Interviewer: Which surface of the target does the binder cover?

Designer: The target is small ribosomal subunit protein bS6 from Candidatus Glassbacteria, and the site is a patch of helices and neighbouring loops. Every structure and binding verdict here is computed, not measured.

Interviewer: The target sequence is: MKKYEIVLLLDPTIGDSDIEAAFESVLEILRGQGTEIIQSETLDWGKRKLAYPVKKKETAYYRIFRFNAKTQVIGEIERRLRIDERVLRSMIVLYDPDAEKPIKPAEAKE

The starting nanobody, numbered sequentially along its chain, is: QVQLQESGGGLVQAGGSLRLSCAASGNILSSSSMGWYRQAPGKEREFVAAIGPRGKTDYADSVKGRFTISRDNAKNTVYLQMNSLKPEDTAVYYCASFLRPYWGQGTQVTVSS

Tell me if the first swap, A50->I, compromises binding.

Designer: Yes, predicted binding is compromised. The binder's A50 is in CDR2, but neither the start, our baseline, nor the variant docks convincingly, so contacts offer no explanation.

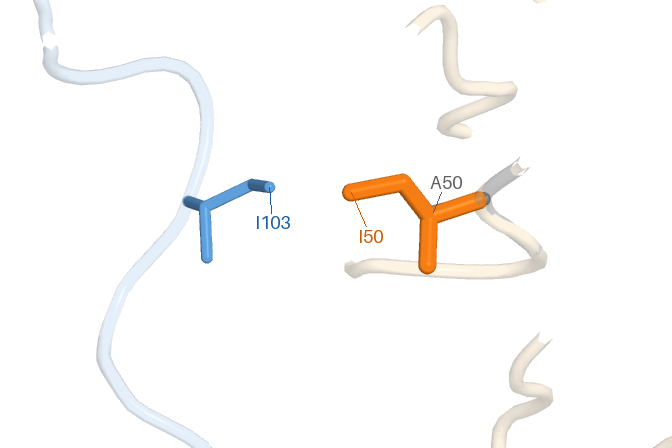
A50->I near target I103, with the old binder laid onto the new pose, the old side chain gray, the new one orange and target residues blue. Throughout, dashed lines are the polar contacts of just the one model drawn; a bond that most other predictions lack is treated as absent in the text.

Interviewer: True or false: the F98->H variant binds less tightly than the baseline.

Designer: True, in the prediction. This CDR3 swap makes a hydrophobic ring more polar, but without a reliable pose I can't say why that matters.

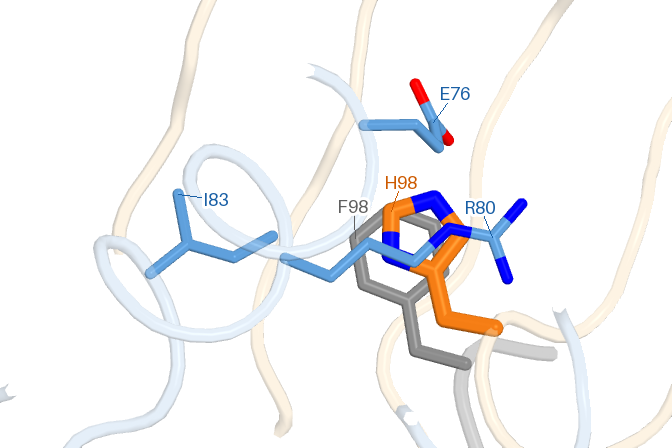
F98->H with target E76, R80 and I83.

Interviewer: Describe the change in predicted affinity from R54->I.

Designer: It holds about steady. CDR2 loses a positive charge, the binder's placement stays uncertain, and we keep the baseline.

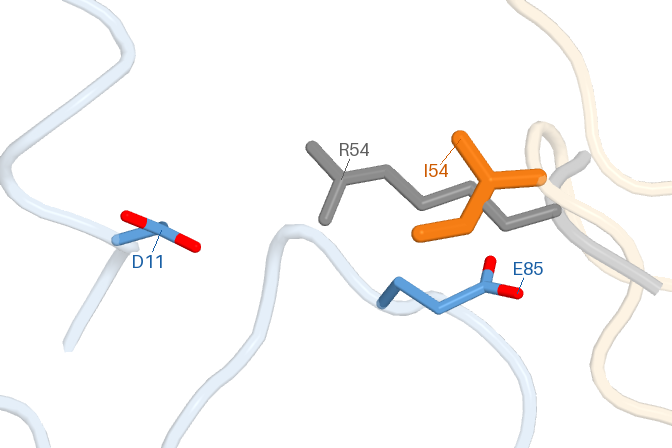
R54->I with target D11 and E85.

Interviewer: Evaluate K56->W with T57->V: better, worse or equivalent?

Designer: A worse binder, as modelled. Both swaps make CDR2 more hydrophobic. There is still no trustworthy pose, and neither can be blamed individually.

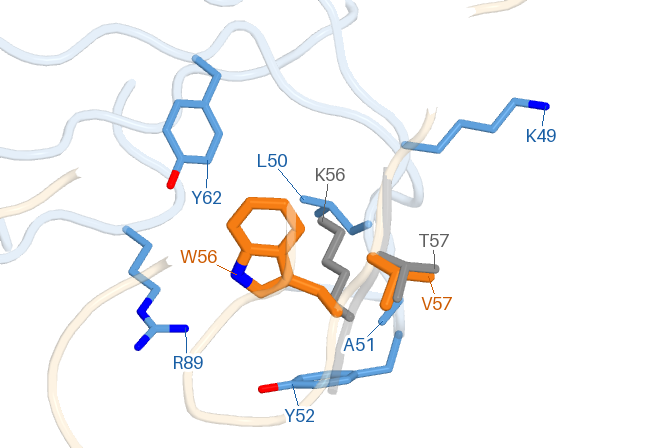
K56->W and T57->V near target K49, Y52 and Y62, with the old binder laid onto the new pose.

Interviewer: Should I expect P53->F to boost binding?

Designer: Yes, a large boost is predicted, and this becomes the baseline. A credible pose appears, in which F53 in CDR2 lies against the target's R86 and hydrogen-bonds through its backbone to the target's E85. Proline restricts the backbone and has no amide hydrogen to donate, so removing it may let the loop settle around that glutamate.

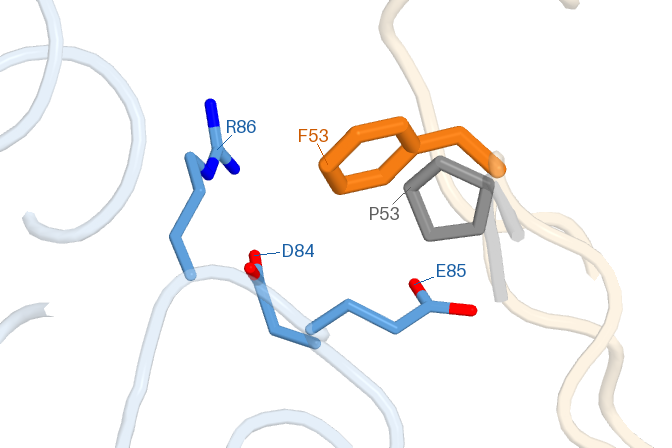
P53->F with target D84, E85 and R86.

Interviewer: Tell me if S33->R with D58->S compromises binding.

Designer: Yes, severely, in the model, and the pose becomes unreliable. In the baseline, S33 in CDR1 grazes target I83 and D84, while D58 in CDR2 grazes target R79, R82 and I83. Adding a positive charge and removing a negative one plausibly suits this arginine-rich helix poorly, though the trial can't separate the swaps.

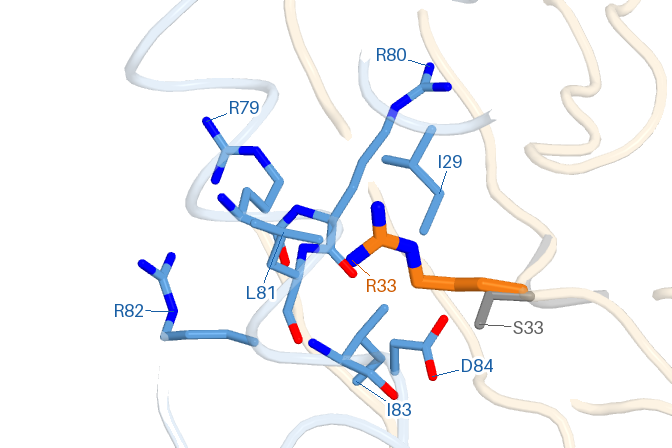
S33->R near target R79, R80, I83 and D84, with the variant laid onto the earlier design's pose.

Interviewer: True or false: G52->A binds less tightly than the baseline.

Designer: True, predicted binding is far weaker. G52 in CDR2 only brushes target I83 and E85. Alanine does pack against I83, but the binder's G55 and K56 lose their backbone hydrogen bonds to E85. I infer that even a methyl group disturbs the loop's fit.

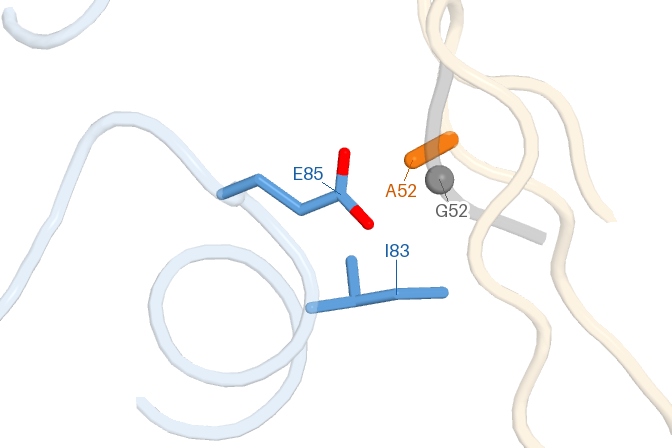
G52->A with target I83 and E85.

Interviewer: Describe the change in predicted affinity from R54->Q with K56->D.

Designer: It falls sharply, and the pose is no longer dependable. Both baseline residues bind target E85 through their backbones. R54 also packs against it, while K56 rests on target I83 and hydrogen-bonds to the backbone of target R82. Together the swaps turn this stretch of CDR2 from positive to negative, which may repel E85.

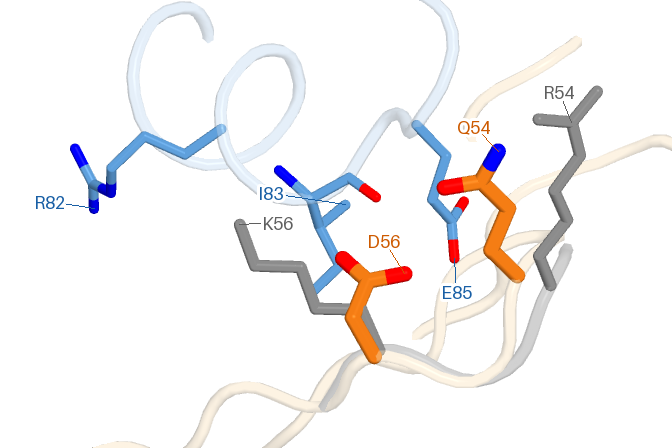
R54->Q and K56->D near target R82, I83 and E85, with the variant laid onto the earlier design's pose.

Interviewer: Evaluate F53->I with R54->L.

Designer: Equivalent, by prediction, so the baseline stays. I53 gives up phenylalanine's contact with target R86, and L54 packs on target E85 as arginine did. Both keep their backbone bonds to E85, suggesting that the main chain matters more here than the ring or the charge.

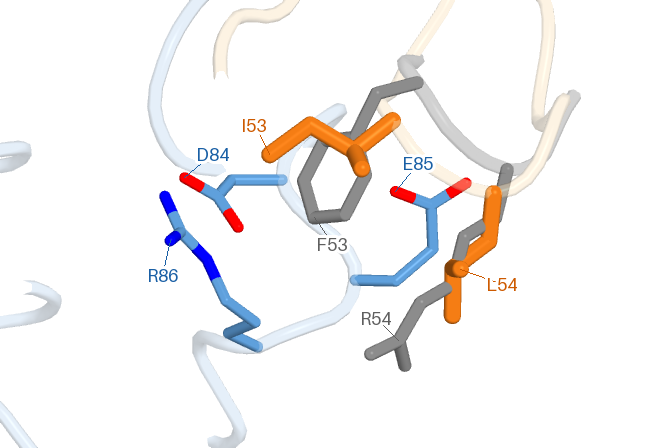
F53->I and R54->L with target D84, E85 and R86.

Interviewer: Should I expect P101->N to boost binding?

Designer: Yes, expect a large boost, and we carry it forward. P101 in CDR3 has no lasting contact with the target. Asparagine sits against target G32 and hydrogen-bonds to its backbone, as well as to target Q33 and R80. Its amide can both donate and accept hydrogen bonds, which probably suits this polar spot and outweighs the bond that the binder's framework Y37 loses to R80.

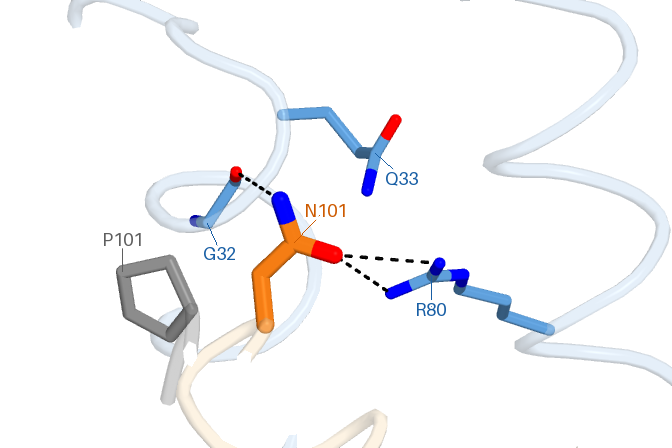
P101->N with target G32, Q33 and R80.

Interviewer: Tell me if K56->R with R100->Y compromises binding.

Designer: It doesn't; predicted binding strengthens, giving a new baseline. R56 keeps lysine's contacts with target R82, I83 and E85, and remains near the like-charged target K55. In CDR3, Y100 packs on target E28, replacing arginine's salt bridge. Elsewhere, the binder's L99 gains packing on E28 and its D58 forms a salt bridge with R82. Those gains may explain the result, but neither swap alone can take the credit.

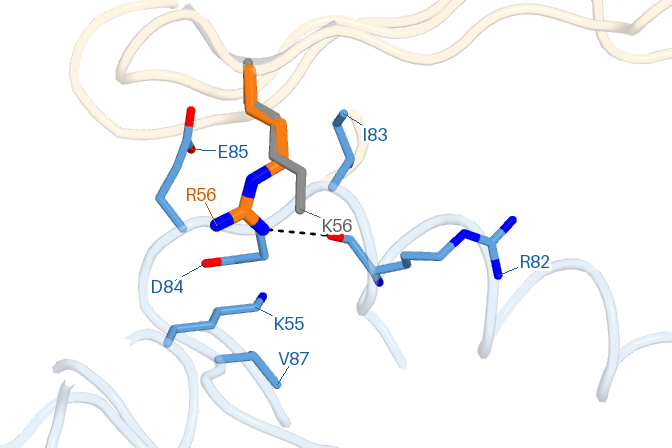
K56->R with target K55, R82, I83 and E85.

Interviewer: True or false: F98->W binds less tightly than the baseline.

Designer: True, far less tightly in the model. Both rings pack against target R80 and I83, but the binder's N101 loses its hydrogen bond to target Q33. The larger ring may shift CDR3, although the visible change is small for such a drop.

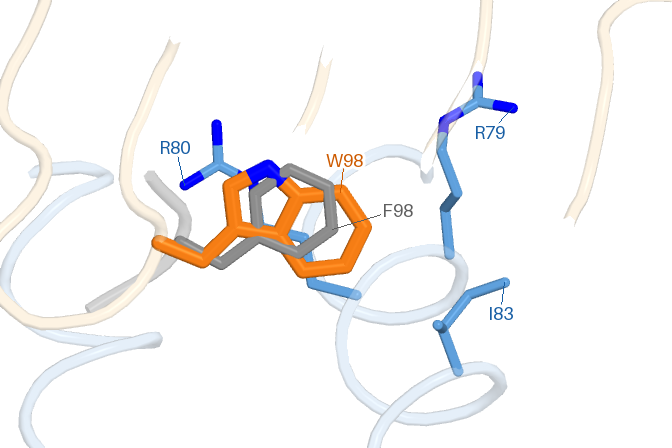
F98->W with target R79, R80 and I83.

Interviewer: Describe the change in predicted affinity from R54->L with D58->E.

Designer: It barely moves, and neither swap is kept. L54 preserves the packing and backbone bond with target E85, and E58 preserves the salt bridge with target R82. Either acid apparently reaches that arginine.

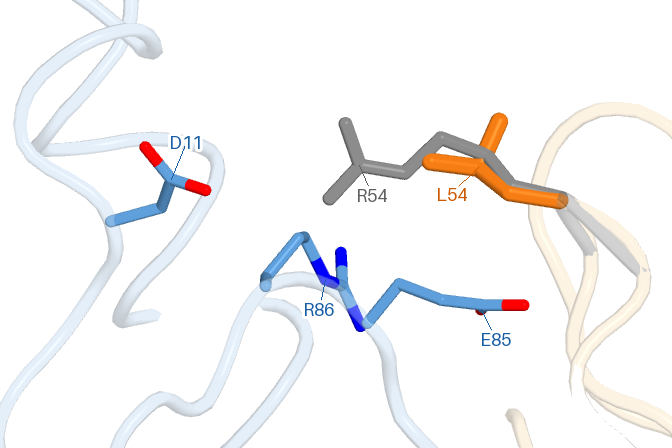
R54->L with target D11, E85 and R86.

Interviewer: Evaluate G55->L with F98->L.

Designer: A much worse binder, computationally. L55 in CDR2 retains glycine's backbone bond to target E85. L98 still packs on target R80 and adds a backbone bond to it, but loses target I83, while the binder's L99 picks up target I29. The lost I83 contact is a suspect, but this trial alone can't assign blame.

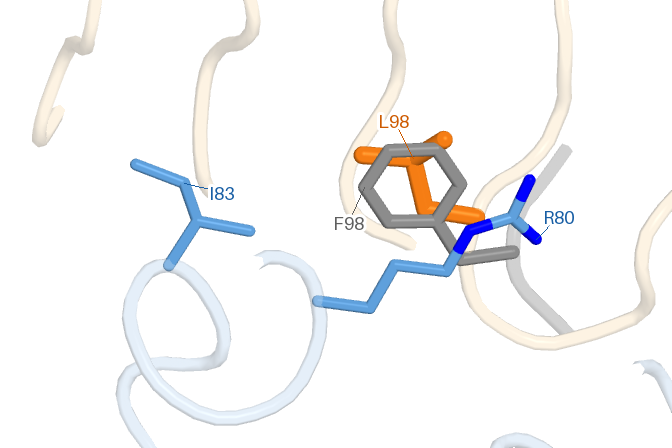
F98->L with target R80 and I83.

Interviewer: Should I expect F98->L alone to boost binding?

Designer: No, expect a steep decline. Position 98 again loses target I83 while gaining the backbone bond to target R80. The binder's L99 trades target E28 for I29, and its N101 lets go of target Q33. Phenylalanine seems the right shape to span R80 and I83 while holding CDR3 in place. This swap is damaging enough alone that the effect of G55->L remains unknown.

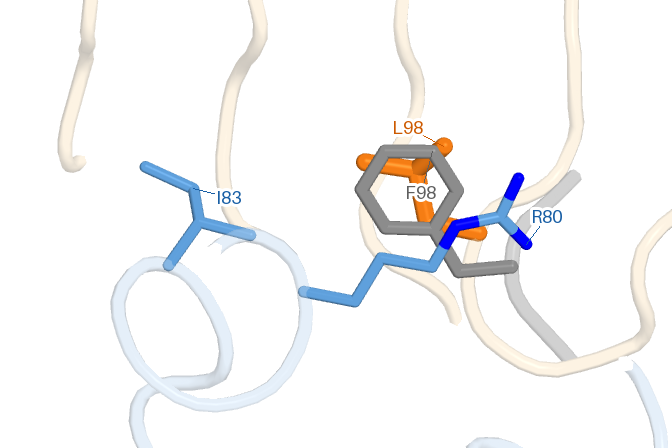
F98->L as a single swap, with target R80 and I83.

Interviewer: Tell me if F53->I with D58->E compromises binding.

Designer: No, predicted binding is intact, though no better, so the baseline stands. I53 keeps the backbone bond to target E85 but loses the packing on R86. E58 forms salt bridges with target R79 as well as R82. These changes may offset each other, or both may matter little.

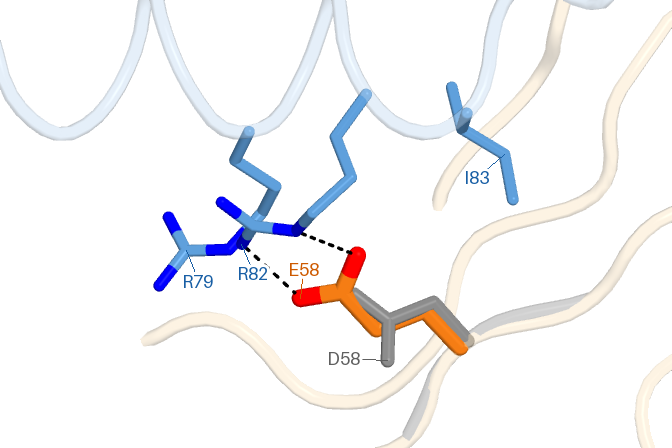
D58->E with target R79, R82 and I83.

Interviewer: True or false: T57->L binds less tightly than the baseline.

Designer: False; predicted binding is roughly equal, and threonine stays. Either residue at this CDR2 position only skims target I83, so the added hydrophobic bulk probably has little to rest on.

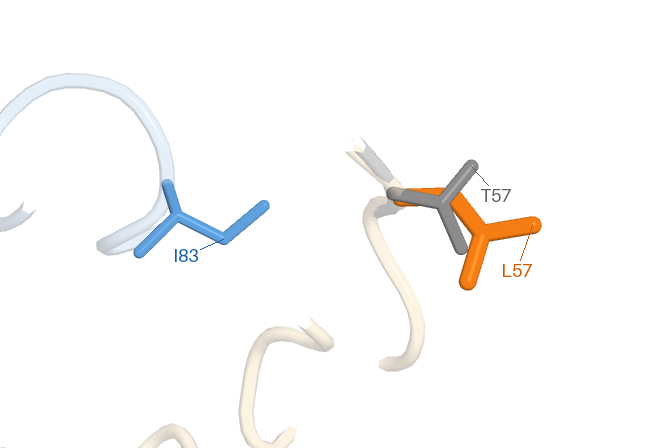
T57->L with target I83.

Interviewer: Which design comes out best overall?

Designer: The one carrying P53->F, K56->R, R100->Y and P101->N. It has a confidently modelled interface and is predicted to bind far better than the start.

Its sequence is: QVQLQESGGGLVQAGGSLRLSCAASGNILSSSSMGWYRQAPGKEREFVAAIGFRGRTDYADSVKGRFTISRDNAKNTVYLQMNSLKPEDTAVYYCASFLYNYWGQGTQVTVSS

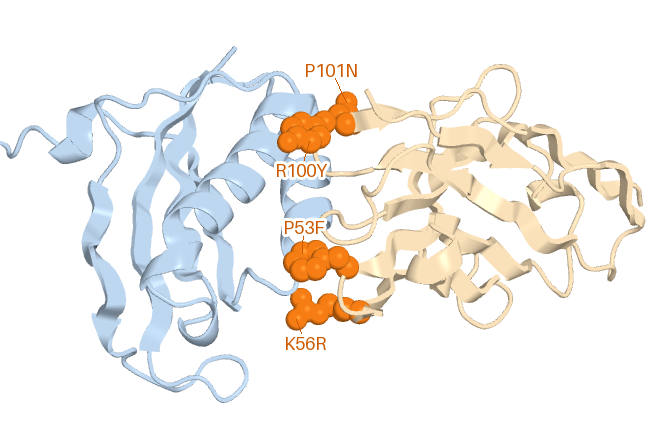
The final complex, with the target pale blue, the binder pale orange and side chains that differ from the start as orange spheres.

Interviewer: What does this target want from a binder?

Designer: The predictions favor a CDR2 whose backbone, from 53 to 56, hydrogen-bonds to target E85. That goes with glycine at 52, phenylalanine or isoleucine at 53, and a long positive side chain at 56. Position 54 accepts arginine or leucine, and an acid at 58 pairs with target R82.

In CDR3, they favor phenylalanine at 98 against target R80 and I83, and asparagine at 101 bonding to target G32, Q33 and R80. Between them, L99 and Y100 pack on target E28, with L99 also reaching S25. The binder's framework Y37 and F47 meet target E76 and R79, respectively.

The predictions argue against proline at 53 or 101, alanine at 52, and tryptophan or leucine at 98. They also disfavor the paired swaps that add positive charge near the target's arginine-rich helix or negative charge near its E85.